How can one protein grip a surface where positively charged arginine and lysine sit beside aromatic rings, valines and prolines? Charged groups need polar partners, while nonpolar ones need a close fit. Here that surface belongs to a bacterial helix-turn-helix transcriptional regulator, and the binder is a nanobody. All structures and binding changes below are computed predictions, not laboratory observations.

The target: MKKKDIHITPDTYDPAVCPVARTLGIIGGKWKPLILYLVSEGVNRFGKLSACLPGISKHMLTRQLRELEEDGILIRAVYPEVPPRVEYALTEKGRSLSAVTMAIMKWGQENL

The starting nanobody: QVQLVESGGGLVQAGGSLRLSCAASESISSFYGMGWFRQAPGPEREFVATITISNGKTYYRNSVKGRFTISRDNAKNTVYLQMNNMKPEDTAVYYCAAIETEDLGDEDAYAYWGQGTQVTVSS

Here is the predicted structure of the unmutated complex.
């Protein structure tokens, strides 16, 4: 029995509900997978993230981090120093992406 | 491209006052905060003062608290640093900077920087 018993046609496939499309809508693009990896490795300050990603503008990094926060992947922790210190951390949902990130890395190591 | 231009630097005797201005080429309401940093010969650049643009909340380095006042004029797209009772250790190049995120203490998070203005306090 073939693994593709469901026939994909224009009438049966809707990208709006496809888990691949929805997942890439959250973590796809040039920067978000790299940001997630860096945060998972302890790079949790804006300036350090910016330094590790020299091709990203600070405006774009701000937008990327905000979108990841809005999607429930990152949380922002504000500490009451003078002036305040901000750190980024993965939420439980964000940490659940570790297997996906590792699969991307492994495929890249084997094929690129 | 956002540009920040400092002015008001110069030579002052100890105990004197100077007022620095930082004019932005765009509305400062687009930033989360603006602030002043300074670089003396030898030591690394250090935070001086910052202000949250929306609500005017201010933060100061301990060594300048009570002597320096940061303020903003949103209509003029300008931030000021009033420096009173100046001391020789305040001698530095003063830089204005703007930040789009809430991490006001992370110098590396400041996206826009002025060219700097020299402040020299004679003993």
């Amino acid at each position: 029995m073939k693994k593709k018993d469901i026939h994909i046609t224009p009438d049966t496939y809707d990208p709006a509900v496809c888990p691949v499309a929805r997942t890439l809508g959250i973590i796809g693009g040039k920067w978000k997978p790299l940001i997630l990896y860096l945060v998972s490795e302890g790079v949790n300050r804006f300036g350090k993230l910016s330094a590790c990603l020299p091709g990203i503008s600070k405006h774009m990094l701000t937008r990327q981090l905000r979108e990841l926060e809005e999607d429930g992947i990152l949380i922002r922790a504000v500490y009451p120093e003078v002036p305040p210190r901000v750190e980024y951390a993965l939420t439980e949902k964000g940490r659940s992406l570790s297997a996906v990130t590792m699969a991307i890395m492994k495929w890249g190591q084997e094929n690129l | 491209q956002v540009q920040l231009v400092e002015s008001g630097g110069g030579l002052v005797q100890a105990g004197g006052s100077l007022r620095l201005s930082c004019a932005a080429s765009e509305s400062i309401s687009s930033f989360y905060g603006m602030g002043w940093f300074r670089q003396a010969p030898g030591p690394e650049r250090e935070f001086v003062a910052t202000i949250t643009i929306s609500n005017g909340k201010t933060y100061y380095r301990n060594s300048v608290k009570g002597r320096f006042t940061i303020s903003r004029d949103n209509a003029k797209n300008t931030v000021y640093l009033q420096m009173n009772n100046m001391k020789p250790e305040d001698t530095a190049v003063y830089y204005c900077a703007a930040i789009e995120t809430e991490d006001l203490g992370d110098e590396d998070a400041y996206a826009y920087w002025g060219q700097g203005t020299q402040v020299t306090v004679s003993s």

Numbering runs sequentially along each chain, without an antibody scheme. The binder makes contact mainly through its CDR3 loop, home to every mutation below except those at CDR2 positions 50, 57 and 59. Each trial modifies the incumbent, the best design so far.

How does the variant with K57R, T101H and E102A compare with the starting design in predicted affinity? It outperforms it and becomes the incumbent. Thr101 lay against target Phe46 and Thr62; the larger His101 keeps Phe46, reaches Val86 and Tyr88, and hydrogen-bonds to the tyrosine. This may outweigh the salt bridge to target Arg76 that Ala102 gives up. Neither side chain at 57 makes steady contact.

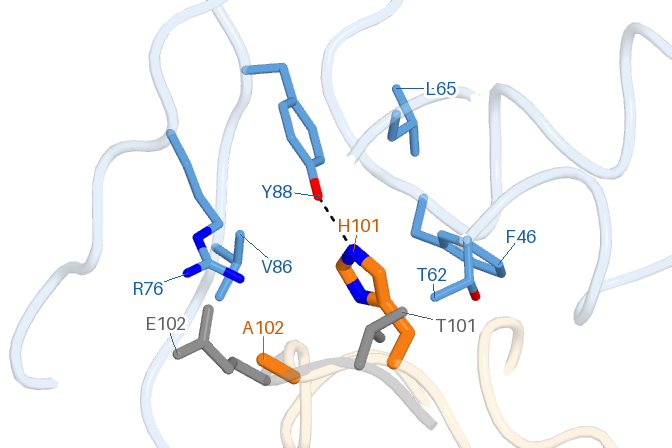
T101H and E102A near target Phe46, Arg76, Val86 and Tyr88, with old side chains gray, new ones orange and target residues blue. The close-ups each come from a single predicted structure, whose polar contacts are dashed; the description keeps to bonds found in a majority of the models.

Would H101K, D103V and D106G make the binder better? Probably not; it looks far worse, with no reliable placement predicted. Lysine lacks the ring that met target Tyr88, and valine cannot replace Asp103's salt bridge to target Arg45. Glycine may loosen the loop where Asp106 hydrogen-bonded to the target's Gly47 backbone.

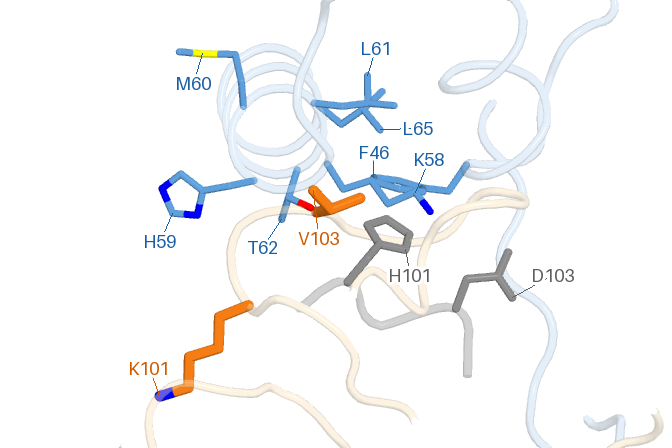
D103V and H101K, laid onto the incumbent's pose, with target Phe46, Lys58 and Thr62.

Will T50Y, D106Q and A109K let the binder engage the target more strongly? No, far less strongly, by prediction, and its position becomes uncertain. Thr50 and Ala109 rested against target Pro83 and Phe46, where larger residues may not fit. Glutamine also removes Asp106's charge.

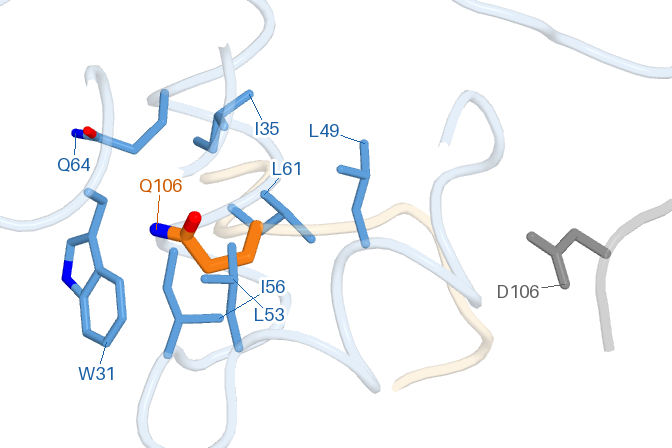
D106Q, laid onto the incumbent's pose, with target Leu49, Ile56 and Leu61.

Should D103P and L104F be prioritized? No; predicted binding falls sharply, leaving no trustworthy arrangement. Proline can reproduce neither Asp103's salt bridge to target Arg45 nor, probably, its hydrogen bond to the Val86 backbone. Phenylalanine may crowd target Pro83, which Leu104 touched.

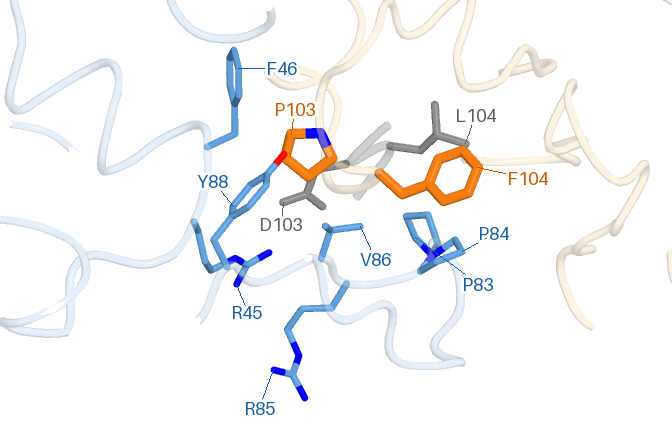
D103P and L104F near target Arg45, Pro83 and Val86.

How does the variant with R57E and G105S compare with the incumbent? It is predicted to outperform it, and both mutations stay. Ser105 retains glycine's backbone hydrogen bond with target Pro84, adds hydrogen bonds to Arg45 and the Pro84 backbone, and rests against Pro83. Its small hydroxyl seems well placed. Position 57 still lacks steady contact, though its charge reversal could help near a positive surface.

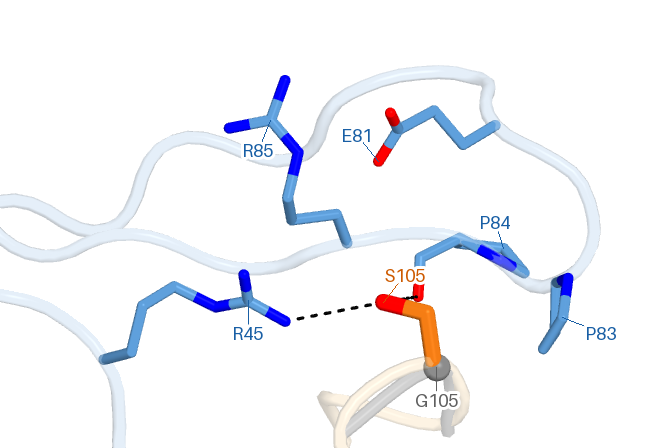
G105S near target Arg45, Pro83 and Pro84.

Would I99T, A102P and D108E improve the binder? Probably, yes; the prediction is better, and all are carried forward. Ala102 only grazed target Arg76 and Val86, whereas Pro102 sits against both and may stiffen the loop. Glu108 keeps aspartate's contacts with target Gly47 and Lys58, and its longer side chain forms a salt bridge with that lysine. His101 gains contact with target Thr62, while position 99 has no steady partner before or after.

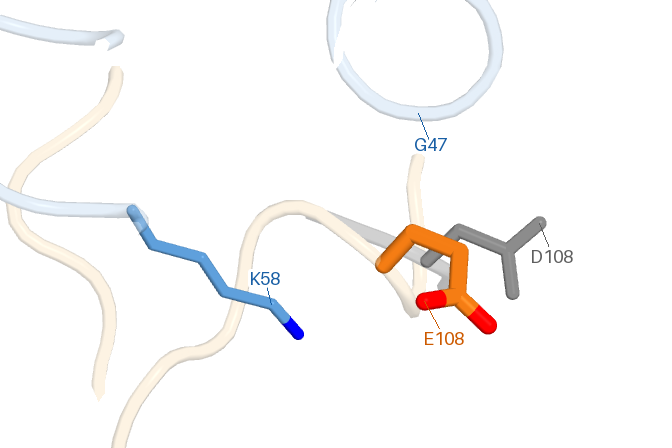
D108E near target Gly47 and Lys58.

Will T99V, H101V and S105G strengthen engagement? No, it is predicted to be far weaker. Val101 retains target Phe46 and Thr62 but loses Val86 and Tyr88, and Gly105 merely brushes Arg45, Pro83 and Pro84. Binder Pro102 and Asp103 also lose contacts along the target's Arg85–Val86 strand, suggesting that the loop's residues support one another. Position 99 still has no steady contact.

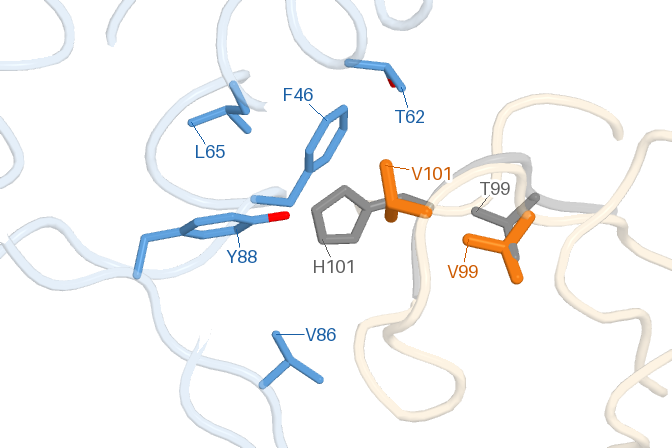
H101V and T99V, with target Phe46, Thr62, Val86 and Tyr88.

Do D103W and E108W deserve priority? No; expected binding drops steeply, and the model cannot place the binder with assurance. Bulky, neutral tryptophans replace the acids that paired with target Arg45 and Lys58, so both lost charge and crowding are plausible causes.

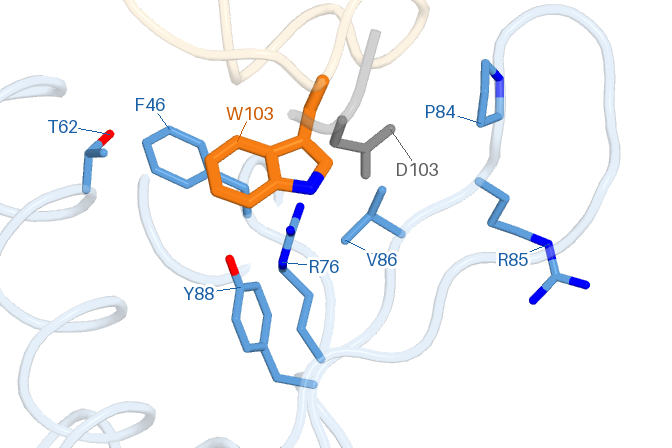
D103W near target Phe46, Arg85 and Val86.

How does the variant with P102L, E108D and A109P compare in predicted affinity? It falls far short of the incumbent, with no dependable geometry. Leucine removes the rigid ring beside target Arg76 and Val86, and proline may distort the backbone where Ala109 met target Phe46. Asp108 probably forfeits the salt bridge to Lys58, but earlier incumbents tolerated it, so it seems an insufficient explanation.

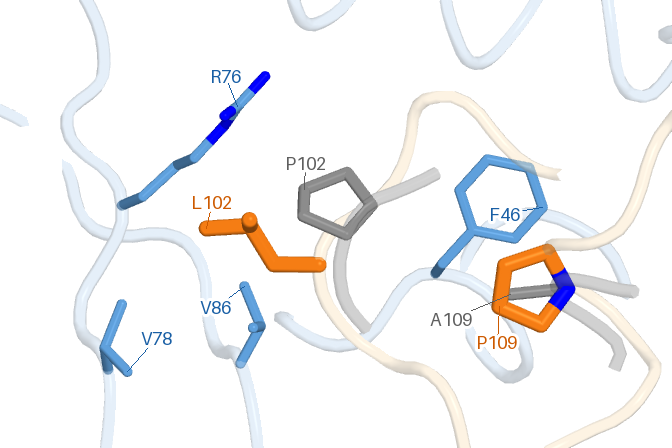
P102L and A109P near target Phe46, Arg76 and Val86.

Would P102D and D106R make a better binder? Probably not; it looks far worse, and the modelled complex is uncertain. An acid at 102 originally paired with target Arg76, so suspicion falls more on losing proline's shape or on Arg106. Arginine cannot accept a hydrogen bond from the target's Gly47 backbone as aspartate can, and it brings positive charge toward Arg45.

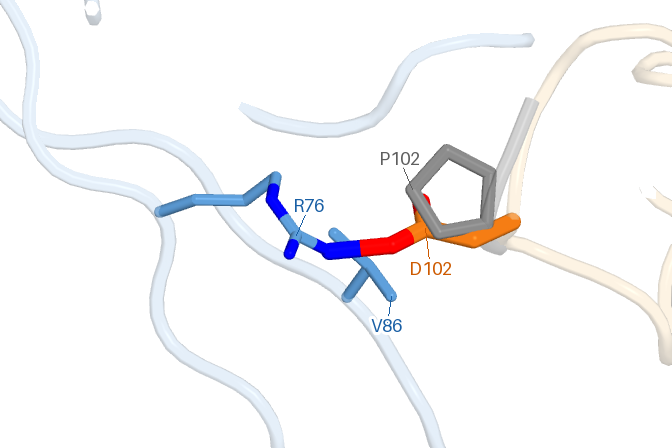
P102D near target Arg76 and Val86.

Will Y59H, E108A and Y110Q tighten the binder's hold? No, the predicted hold is far weaker and its location unclear. Histidine offers less surface than Tyr59 spread over target Val82, Pro83 and Pro84, and alanine cannot form a salt bridge with target Lys58. Tyr110 bonded to that lysine through its backbone, so the contacts do not explain any effect of Y110Q.

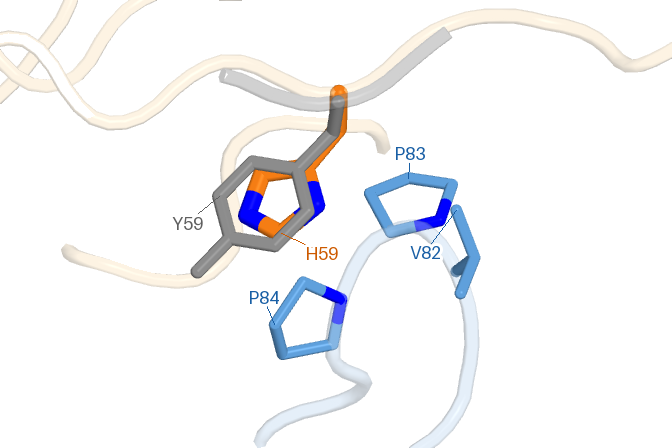
Y59H near target Val82, Pro83 and Pro84.

Should E100L, D103I and L104N be prioritized? No; computed binding falls greatly, without a credible placement. Nonpolar side chains cannot make Glu100's hydrogen bond to target His59 or Asp103's salt bridge to Arg45. Conversely, Asn104 is polar where leucine covered target Pro83 and Pro84.

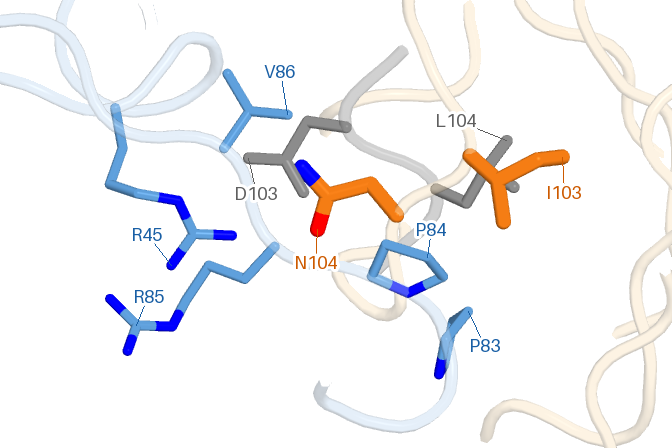
D103I and L104N, laid onto the incumbent's pose, with target Arg45, Pro83 and Pro84.

How does the variant with E100M, D103R and S105K measure up? It is predicted to fall far short of the incumbent, and its orientation is unresolved. Positive charges replace Asp103 and Ser105, both partners of target Arg45, making repulsion likely. Methionine also removes the carboxylate that bonded to target His59.

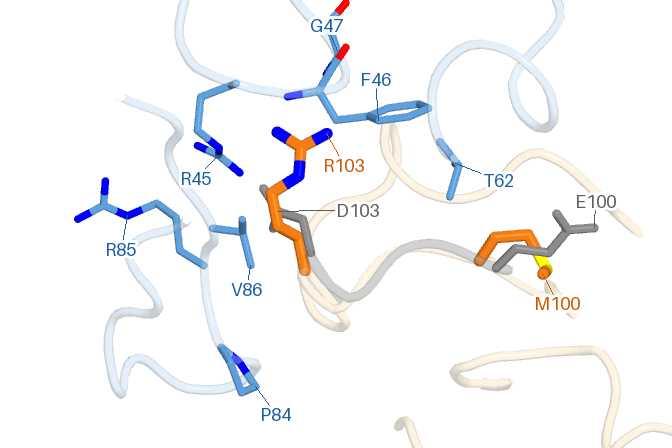
D103R and E100M, laid onto the incumbent's pose, with target Arg45, Phe46 and Val86.

Would T50W, H101S and S105M help? Probably not; the prediction is far worse. Of histidine's target partners, Ser101 keeps only Phe46. Met105 preserves the backbone bond with target Pro84 and touches Glu81, Pro83 and Arg85, but loses serine's hydrogen bond to Arg45. Trp50 makes no steady contact where threonine skimmed Pro83, and binder Glu108 loses its salt bridge. Added bulk apparently fails to offset the lost contacts.

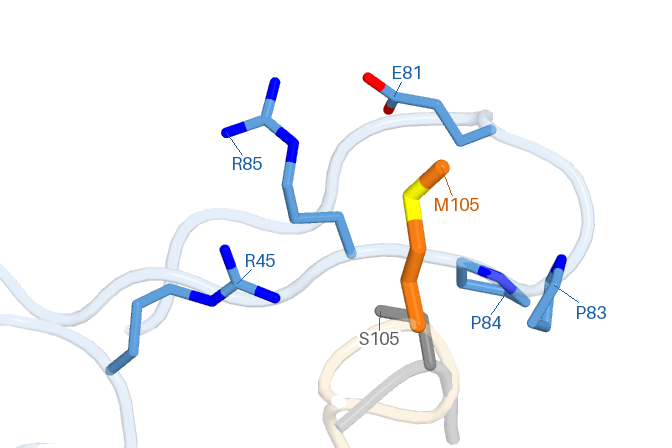
S105M near target Arg45, Glu81, Pro83 and Arg85.

Will D106S and Y110M make the binder engage more strongly? No, far less strongly in the model, which settles on no convincing complex. Serine is neutral and may be too short for Asp106's bond to target Gly47. Methionine could keep Tyr110's backbone bond to target Lys58, so the contacts leave its role unexplained.

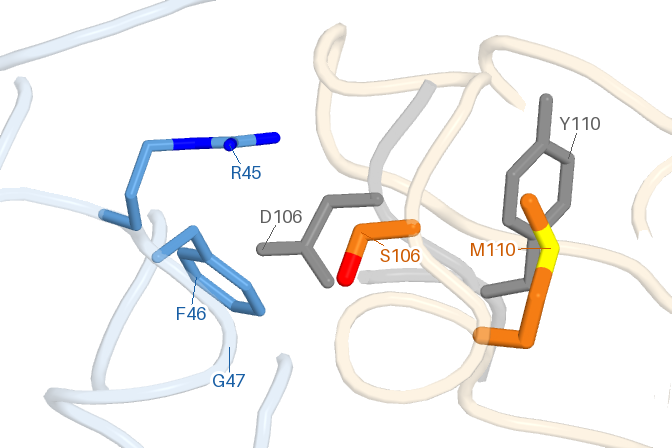
D106S and Y110M, with target Arg45, Phe46 and Gly47.

Do H101E, L104V and S105R merit priority? No; predicted binding falls steeply, and the placement is doubtful. Glutamate puts a charge where histidine's ring lay among target Phe46, Val86 and Tyr88. Valine has less reach toward target Pro83 and Pro84, and Arg105 may repel serine's former partner, Arg45.

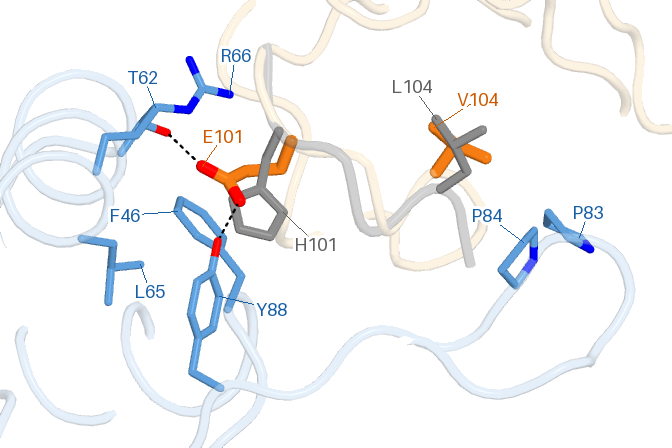
H101E and L104V near target Phe46, Pro83, Pro84 and Tyr88.

The best design overall carries K57E, I99T, T101H, E102P, G105S and D108E. It is predicted to bind far better than the start, with a confidently modelled interface.

Its sequence: QVQLVESGGGLVQAGGSLRLSCAASESISSFYGMGWFRQAPGPEREFVATITISNGETYYRNSVKGRFTISRDNAKNTVYLQMNNMKPEDTAVYYCAATEHPDLSDEEAYAYWGQGTQVTVSS

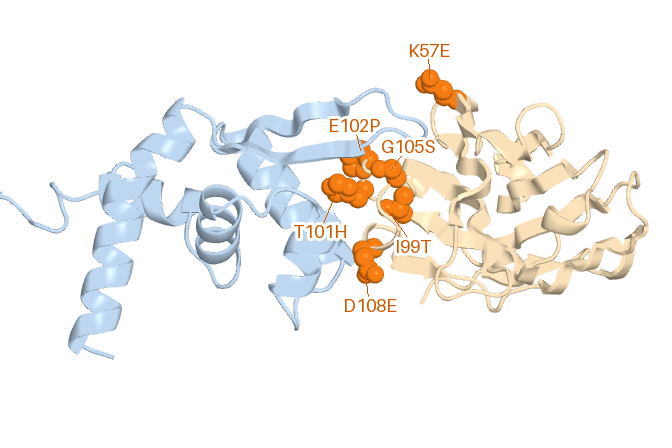
The whole final complex, with the target pale blue, the binder pale orange and side chains that differ from the start as orange spheres.

What, then, does this target want? Mutations always came in groups, so each position's role is an inference. The predictions favor acidic binder residues opposite polar partners: Asp103 for target Arg45, Glu108 for Lys58, Glu100 for His59 and Asp106 for the Gly47 backbone. They favor a hydrogen-bonding ring, His101, against target Phe46 and Tyr88, a compact Pro102 beside Arg76 and Val86, and a small hydroxyl, Ser105, between Arg45 and Pro84. Binder Phe47, Tyr59 and Leu104 supply nonpolar cover around target Pro83, while little Ala109 fits against Phe46.

The predictions argue against positive charge at binder positions 101, 103, 105, 106 and 109, bulk at 50, and trading His101 for a smaller residue. Most consistently, they favor keeping Asp103 and Asp106, since every variant that replaces either is predicted to bind far worse.